A binder that lies along an exposed β-strand has two chemical problems to solve. Its backbone must replace the hydrogen bonds that the strand makes with water, and its side chains must suit a surrounding surface of mixed nonpolar and charged groups. The site studied here, on a Bacillus glycosyltransferase family 2 protein, posed both problems for a 93-residue minibinder. All structures and outcomes below were predicted by a model, and none was measured experimentally.

Target sequence: TEIKEKIIMKPFLSACLIVKNEEEMLGKCLESLRRVIEEIIVVDTGSTDSTKEIARQFTDKVYDFEWMNDFSEARNFAASKANGEWIIAIDADECVDPDNFKEAIKEIKFHQNKFNMYLVEITSFSGALGENTTVNQMPRIYVNDGTICYKRAIHEQLEAVEGGLRVSLSSLKVYHYGYLSNVVVKQDKKS

Starting binder: LSKLSSKYQEDTQKLGNIEVSVVLENGRIDIDIRPLEKPKKGKKNPVFPRPADVKIKLNKEPYTLTIFLTVESEDENGKIHTYELEVPFPLEQ

Backbone model:
């Protein structure tokens, strides 16, 4: 193709994370993303541990956000820093499989503008030894064009503020480890 | 899910001021939630449709894929209406 120096390549998908005191899991989360996502935005809402230091190993886009008891405002602030055509919201205690993620991105690109939101399959591990699983479909991927944002201070949810929602289930699988207790894991290792 | 159905199936419901369509085709589940009225002059869309919760259940007898969907909308008075939908799609074995 012809060189166009004035054309700046935009990321296709930006990962947006809001975090607080996640030094135990954030590194694993970001490591799973770094080879499949071009832009990672981390918004820290008041960590007192190594969370921000860890985030800076993976991205320069680490921002402080004053916590005002409003999850939607924090998530929308993260989205405001994203340059991607699409946003994925990922929690600090979650991981993805890079090969699965790459395939999900191809699916989203294939459908172009047919949908403006995708659900992802979240598998959550729980129980004393991580032996229990639950699987849910959650809205996590949405267009970055101002028509969709988070609403509600508590139990924040993605809503269409203009037009409707055109939603599809993606092939993306996300693994959630936040129900596992560090105390349980440490006690198991002491045995 | 891609191996569960190749047939097009659709369930479309009008629920107050929104329309919800659930489509199953070639193993893909698509959900369209749209307002039935356009925004009034000088106002943003007064309806905030969202999938609040989506669950999928596969029953073996009868062989059925059921989609459970919670959808909300806000009317002109700011009242939020919540609709819980159960959309069964019979499958062929």
């Amino acid at each position: 193709t012809e060189i166009k120096e004035k054309i700046i390549m935009k990321p296709f998908l930006s990962a947006c994370l809001i975090v607080k005191n996640e030094e135990e899991m954030l590194g694993k989360c970001l490591e799973s993303l770094r080879r499949v996502i071009e832009e990672i935005i981390v918004v820290d809402t008041g960590s007192t541990d190594s969370t921000k230091e860890i985030a800076r190993q993976f991205t320069d886009k680490v921002y402080d956000f004053e916590w005002m008891n409003d999850f939607s405002e924090a998530r929308n602030f993260a989205a405001s820093k994203a340059n991607g055509e699409w946003i994925i919201a990922i929690d600090a205690d979650e991981c993805v499989d890079p090969d699965n993620f790459k395939e999900a991105i191809k699916e989203i690109k294939f459908h172009q503008n047919k949908f403006n939101m995708y659900l992802v399959e979240i598998t959550s591990f729980s129980g004393a030894l991580g032996e229990n699983t639950t699987v849910n479909q959650m809205p996590r991927i949405y267009v970055n064009d101002g028509t969709i944002c988070y609403k509600r201070a508590i139990h924040e949810q993605l809503e269409a503020v203009e037009g409707g929602l055109r939603v599809s289930l993606s092939s993306l699988k996300v693994y959630h480890y936040g129900y596992l207790s560090n105390v349980v894991v440490k006690q198991d290792k002491k045995s | 899910l891609s191996k569960l159905s190749s047939k097009y199936q659709e369930d479309t419901q009008k629920l107050g001021n929104i329309e919800v369509s659930v489509v199953l085709e070639n193993g893909r589940i698509d959900i369209d939630i749209r307002p039935l009225e356009k925004p009034k002059k000088g106002k943003k869309n007064p309806v905030f449709p969202r999938p609040a919760d989506v669950k999928i259940k596969l029953n073996k007898e009868p062989y059925t894929l059921t989609i459970f969907l919670t959808v909300e909308s806000e009317d002109e008075n700011g009242k939020i209406h919540t609709y819980e939908l159960e959309v069964p799609f019979p499958l062929e074995q």

In the starting model, binder strand 3 paired with the target, the backbones of I29, I31 and I33 hydrogen bonding to target L169, V167 and L165, respectively. Strands 4 and 5 added side-chain contacts. Each variant was made from, and compared with, the best design so far, termed the incumbent.

## Variant 1: P35E and P49D

Binder P35, in strand 3, grazed target G163 and G164, while P49, in strand 4, grazed target L165. With P35E and P49D, predicted affinity fell far below that of the incumbent. No reliable pose emerged. Exchanging rigid, nonpolar rings for carboxylates may have loosened the backbone and added a desolvation cost.

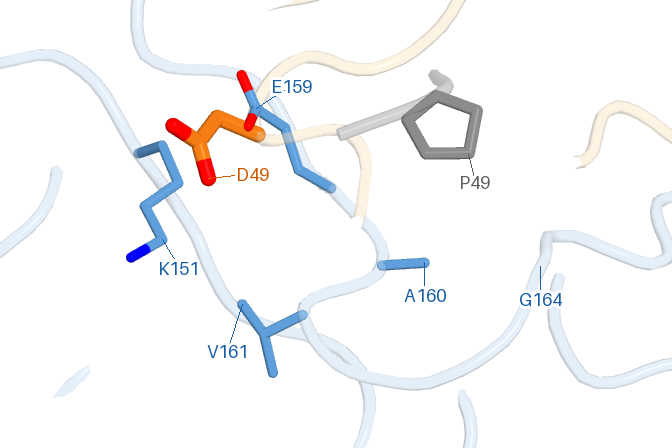
P49D overlaid on the earlier design's pose, with the old side chain gray, the new one orange, and target K151, E159, A160, V161 and G164 blue. Each close-up shows one of several predicted models, with close polar atoms joined by dashes; the description keeps to bonds found in a majority of the models.

## Variant 2: D30E and E72R

Binder D30, in strand 3, lay against target F115 and hydrogen bonded to S168; E72, in strand 5, formed a salt bridge with target R152. When D30E and E72R were applied, predicted binding went down. The binder could not be placed with confidence, but repulsion between the new arginine and target R152 was a plausible cause.

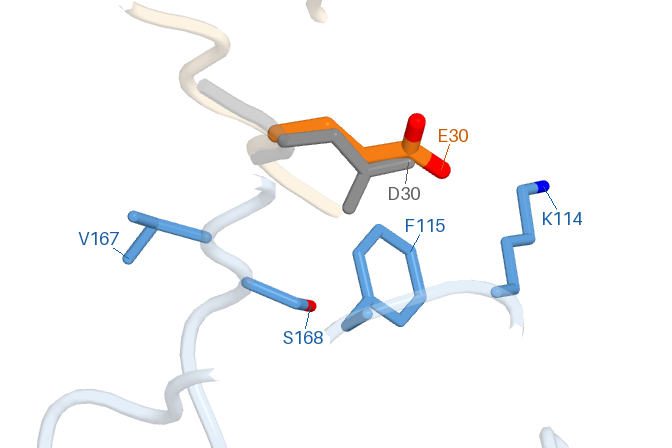
D30E beside target K114, F115, V167 and S168.

## Variant 3: P51A and K55G

P51A and K55G altered strand 4, where P51 lightly touched target P139, L165 and V167, and K55 just reached target N136. The outcome for modelled binding was a steep decline, with no dependable pose. Alanine may have left a nonpolar patch underfilled, and glycine may have destabilized the strand.

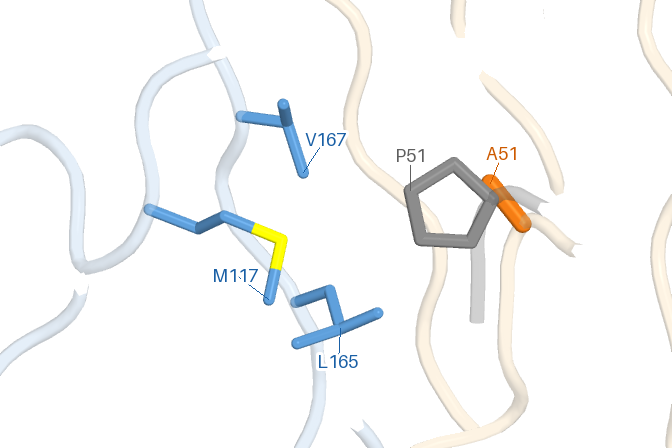
P51A overlaid on the earlier design's pose, near target M117, L165 and V167.

## Variant 4: I33V and F48L

Binder I33 paired through its backbone with target L165, and F48, in strand 4, rested on target E159. The I33V and F48L form was predicted to perform far worse than the incumbent. Its pose was uncertain, so contacts could not explain why two conservative mutations cost so much.

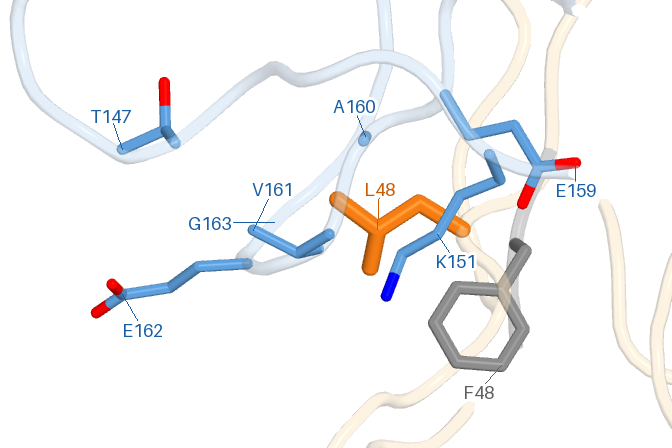
F48L overlaid on the earlier design's pose, near target K151, E159, A160 and V161.

## Variant 5: V47R and P49K

In binder strand 4, V47 had no persistent target contact and P49 brushed target L165. The variant carrying V47R and P49K had much lower computed affinity than the incumbent. No trustworthy complex was obtained, although a charge beside target L165 may have been unfavorable, as with the earlier aspartate.

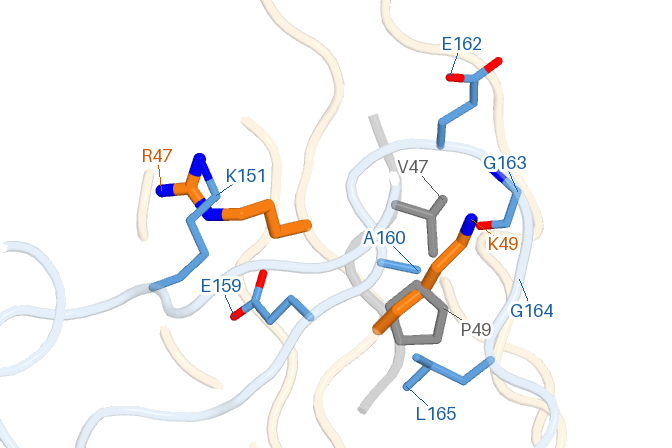
P49K and V47R with target K151, E159, A160, E162 and L165.

## Variant 6: I29L and D32F

In strand 3, binder I29 both paired with and leaned on target L169, whereas D32 made only glancing contact with target L165 and R166. When I29L and D32F were introduced, predicted binding rose sharply, and this variant became the incumbent.

L29 kept the contacts of isoleucine, while F32 settled against target F115 and R166. Elsewhere, binder K44 reached target V161 and K55 hydrogen bonded to target N136, although I56 lost target L169. The phenyl ring seemed the likelier contributor, since it can cover both an aromatic neighbor and an arginine side chain, but neither mutation was tested alone.

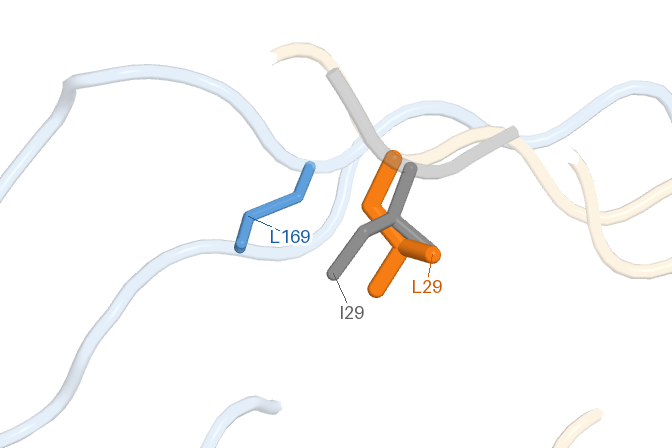
I29L beside target L169.

## Variant 7: R34E and P51I

R34E changed a strand 3 residue that skimmed target G164, and P51I changed one that now sat against target M117, P139 and L165. The predicted outcome was an improvement in binding, and both mutations were carried forward.

I51 packed against target P139 and V167, while E34 only grazed target G164, L165 and R166. Binder R50 gained contact with target R152, and K44 lost target V161. Isoleucine probably suited both the strand and the nonpolar patch, though an acid near target R166 may also have helped.

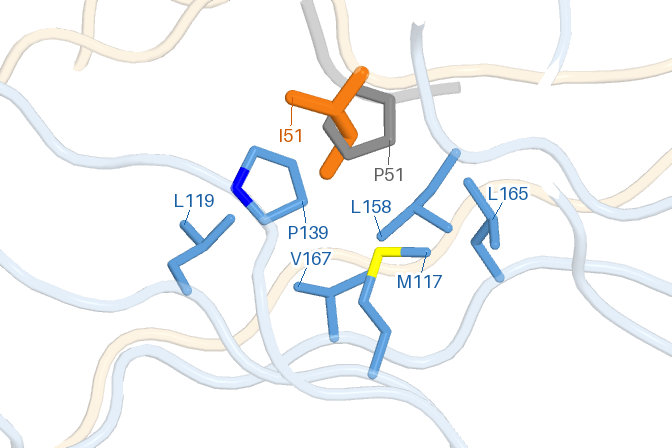
P51I among target M117, L119, P139, L158, L165 and V167.

## Variant 8: I31H and I56K

Binder I31 paired with target V167, and I56, in strand 4, lay on target Q137. The I31H and I56K form performed far worse than the incumbent in the prediction and had no well-defined pose. Polar replacements may have disrupted nonpolar packing at the interface or within the binder.

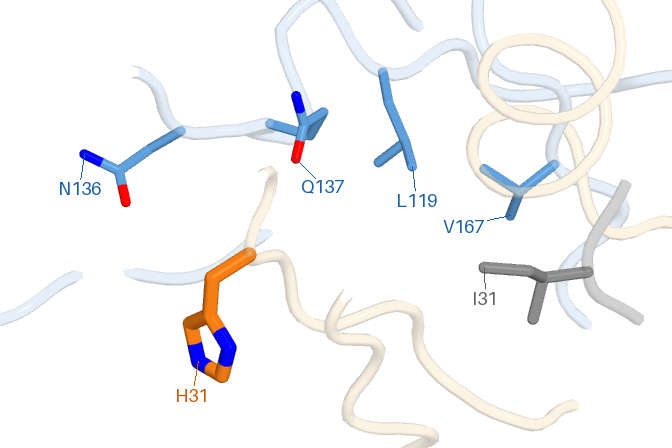
I31H overlaid on the earlier design's pose, near target L119, N136, Q137 and V167.

## Variant 9: R28L and R50K

Binder R28, in strand 3, touched target H111 and F115, close to the positive K114. R50, in strand 4, lay along target R152, Q157 and E159, forming a salt bridge with the last. With R28L and R50K, predicted affinity decreased relative to the incumbent.

L28 made no lasting contact. K50 kept the salt bridge and remained near the like charge of target R152 without packing against it, and binder I51 lost target P139. The arginines may therefore have supplied useful contact surface beyond their charge.

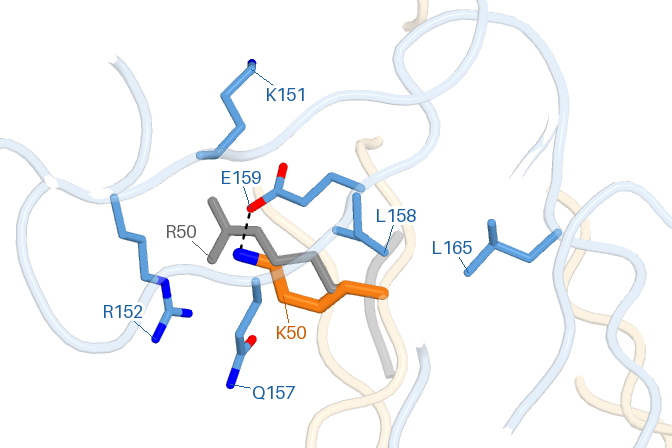
R50K with target K151, R152, Q157 and E159.

## Variant 10: P49W and V54H

In the incumbent, P49 touched target A160 and shared a backbone hydrogen bond with it, while V54, also in strand 4, rested on target L119. On applying P49W and V54H, expected binding dropped steeply. No pose was reliable, but tryptophan may have been too bulky, or histidine too polar for the leucine opposite.

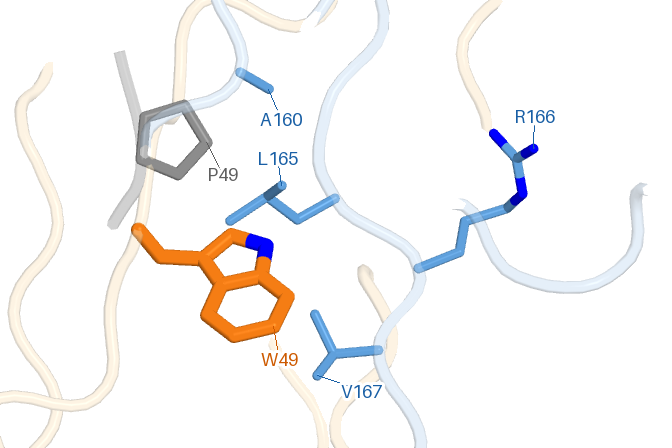
P49W near target A160, L165, R166 and V167.

## Variant 11: F48S and P49I

F48S and P49I replaced the binder's phenyl ring on target E159 and V161 and its proline on target A160. The outcome for predicted binding was essentially no change, and the incumbent stood.

S48 hydrogen bonded to target E159. I49 kept the backbone bond to target A160 and extended to G164 and L165. Binder N45 gained a backbone bond to target V161, but I51 lost target P139 and I56 lost target Q137. These gains and losses may have cancelled.

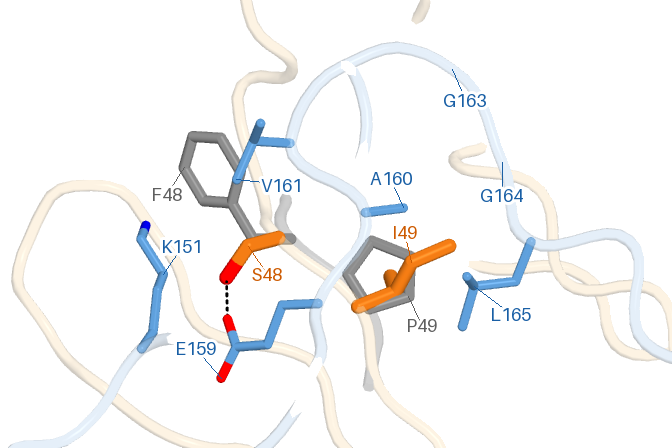
P49I and F48S with target E159, A160, V161, G164 and L165.

## Variant 12: F48T and P49I

F48T and P49I altered the same binder pair, which covered target E159, A160 and V161. This form was predicted to perform on a par with the incumbent and was not retained. T48 hydrogen bonded to target E159 and touched V161, and the other changes repeated those of variant 11. An aromatic ring at position 48 thus appeared dispensable, at least alongside I49.

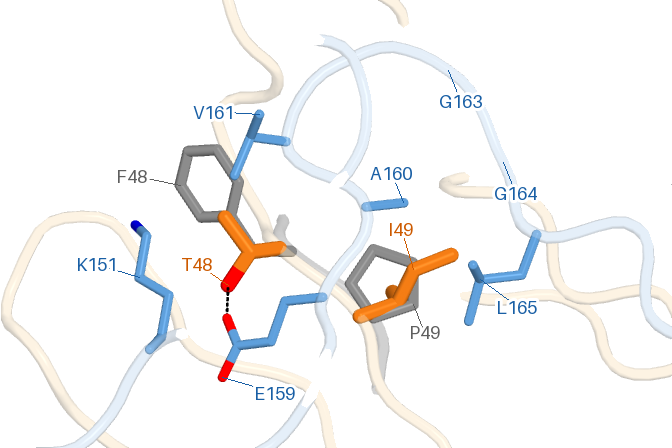
P49I and F48T with target E159, A160, V161, G164 and L165.

## Variant 13: L29M and V54E

Binder L29 paired with target L169, and V54 contacted target L119. The L29M and V54E variant showed a large decrease in computed affinity, and its placement was uncertain. A carboxylate against leucine would be costly to desolvate, in keeping with variant 10, although neither variant isolated position 54.

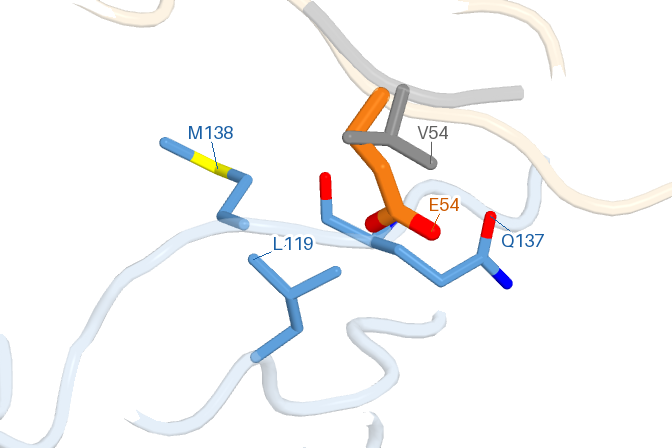
V54E overlaid on the earlier design's pose, near target L119, Q137 and M138.

## Variant 14: D30N and N45H

Binder D30 contacted target F115 and S168, while the loop residue N45 touched target E162 and G163 and hydrogen bonded to the latter's backbone. When D30N and N45H were applied, predicted binding stayed about flat, leaving the incumbent in place.

N30 preserved both contacts, whereas H45 held none steadily. Binder R28 left target K114 for a salt bridge with E107 and a hydrogen bond to S168, and R50 lost its packing on target R152. The loop contacts were apparently either minor or compensated.

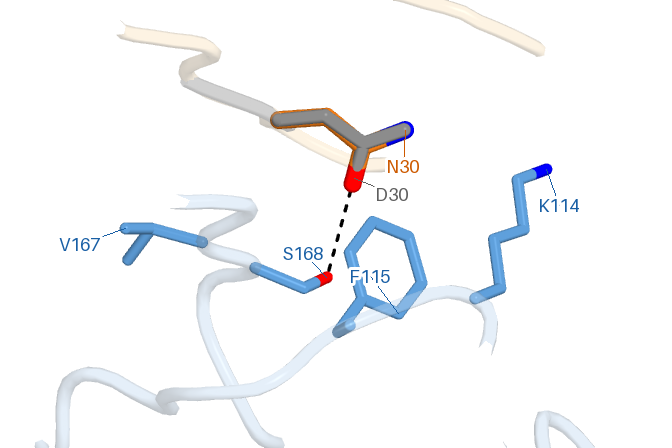
D30N beside target K114, F115, V167 and S168.

## Variant 15: D30L and K55R

D30L and K55R replaced binder residues that hydrogen bonded to target S168 and N136, respectively. Modelled binding showed no appreciable change, and neither mutation was kept. L30 lay against target F115 and S168 without the hydrogen bond, and R55 found no stable partner. Neither bond seemed essential, though leucine packing may have offset their loss.

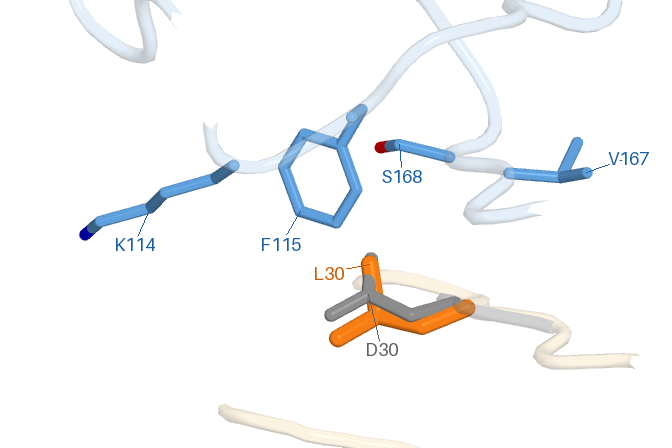
D30L beside target K114, F115, V167 and S168.

## Variant 16: I31V and E74D

Binder I31 paired with target V167, and E74, in strand 5, sat near the like charge of target E159. The I31V and E74D form was predicted to bind about as well as the incumbent, which was retained.

V31 kept the backbone pairing, as expected of another β-branched residue, and D74 had no consistent contact. Target R152 lost both its packing with binder R50 and its salt bridge with binder E72, suggesting that neither was indispensable.

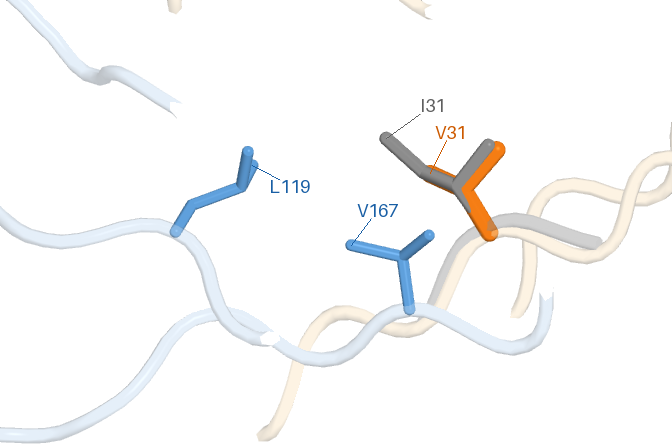
I31V near target L119 and V167.

## What the target asked of a binder

The best design overall was variant 7, which carried I29L, D32F, R34E and P51I and was predicted to bind far better than the start.

Final binder: LSKLSSKYQEDTQKLGNIEVSVVLENGRLDIFIEPLEKPKKGKKNPVFPRIADVKIKLNKEPYTLTIFLTVESEDENGKIHTYELEVPFPLEQ

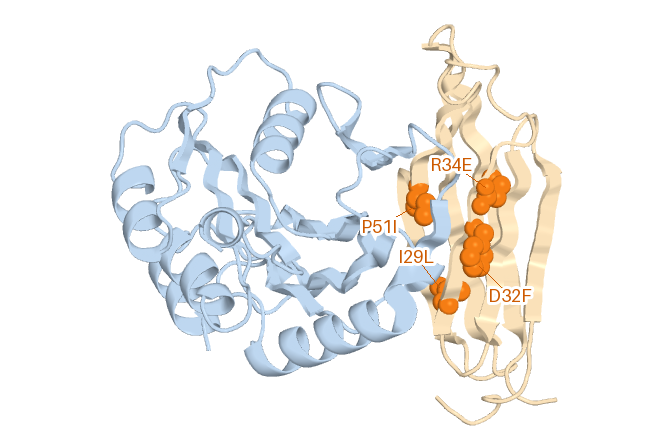
The final complex, with the target pale blue, the binder pale orange and the side chains that differ from the start as orange spheres.

The predictions favored backbone pairing of binder positions 29, 31 and 33 with target L169, V167 and L165, surrounded by nonpolar packing. Because mutations came in pairs, individual preferences remained inferences. The favored design had leucine at 29, phenylalanine at 32 against target F115 and R166, glutamate at 34, and isoleucine at 51 against target P139 and V167. It kept aliphatic residues at 31, 33, 54 and 56, and arginines at 28 and 50. Position 30 tolerated asparagine or leucine, 31 tolerated valine, and 48 accepted serine or threonine when 49 was isoleucine.

The predictions disfavored variants with a charge or a very large ring at binder position 49, polar or charged residues at 31, 54 or 56, trimmed side chains at 51 and 55, or arginine at 72, near target R152. Even the conservative pairing of I33V with F48L was one to avoid.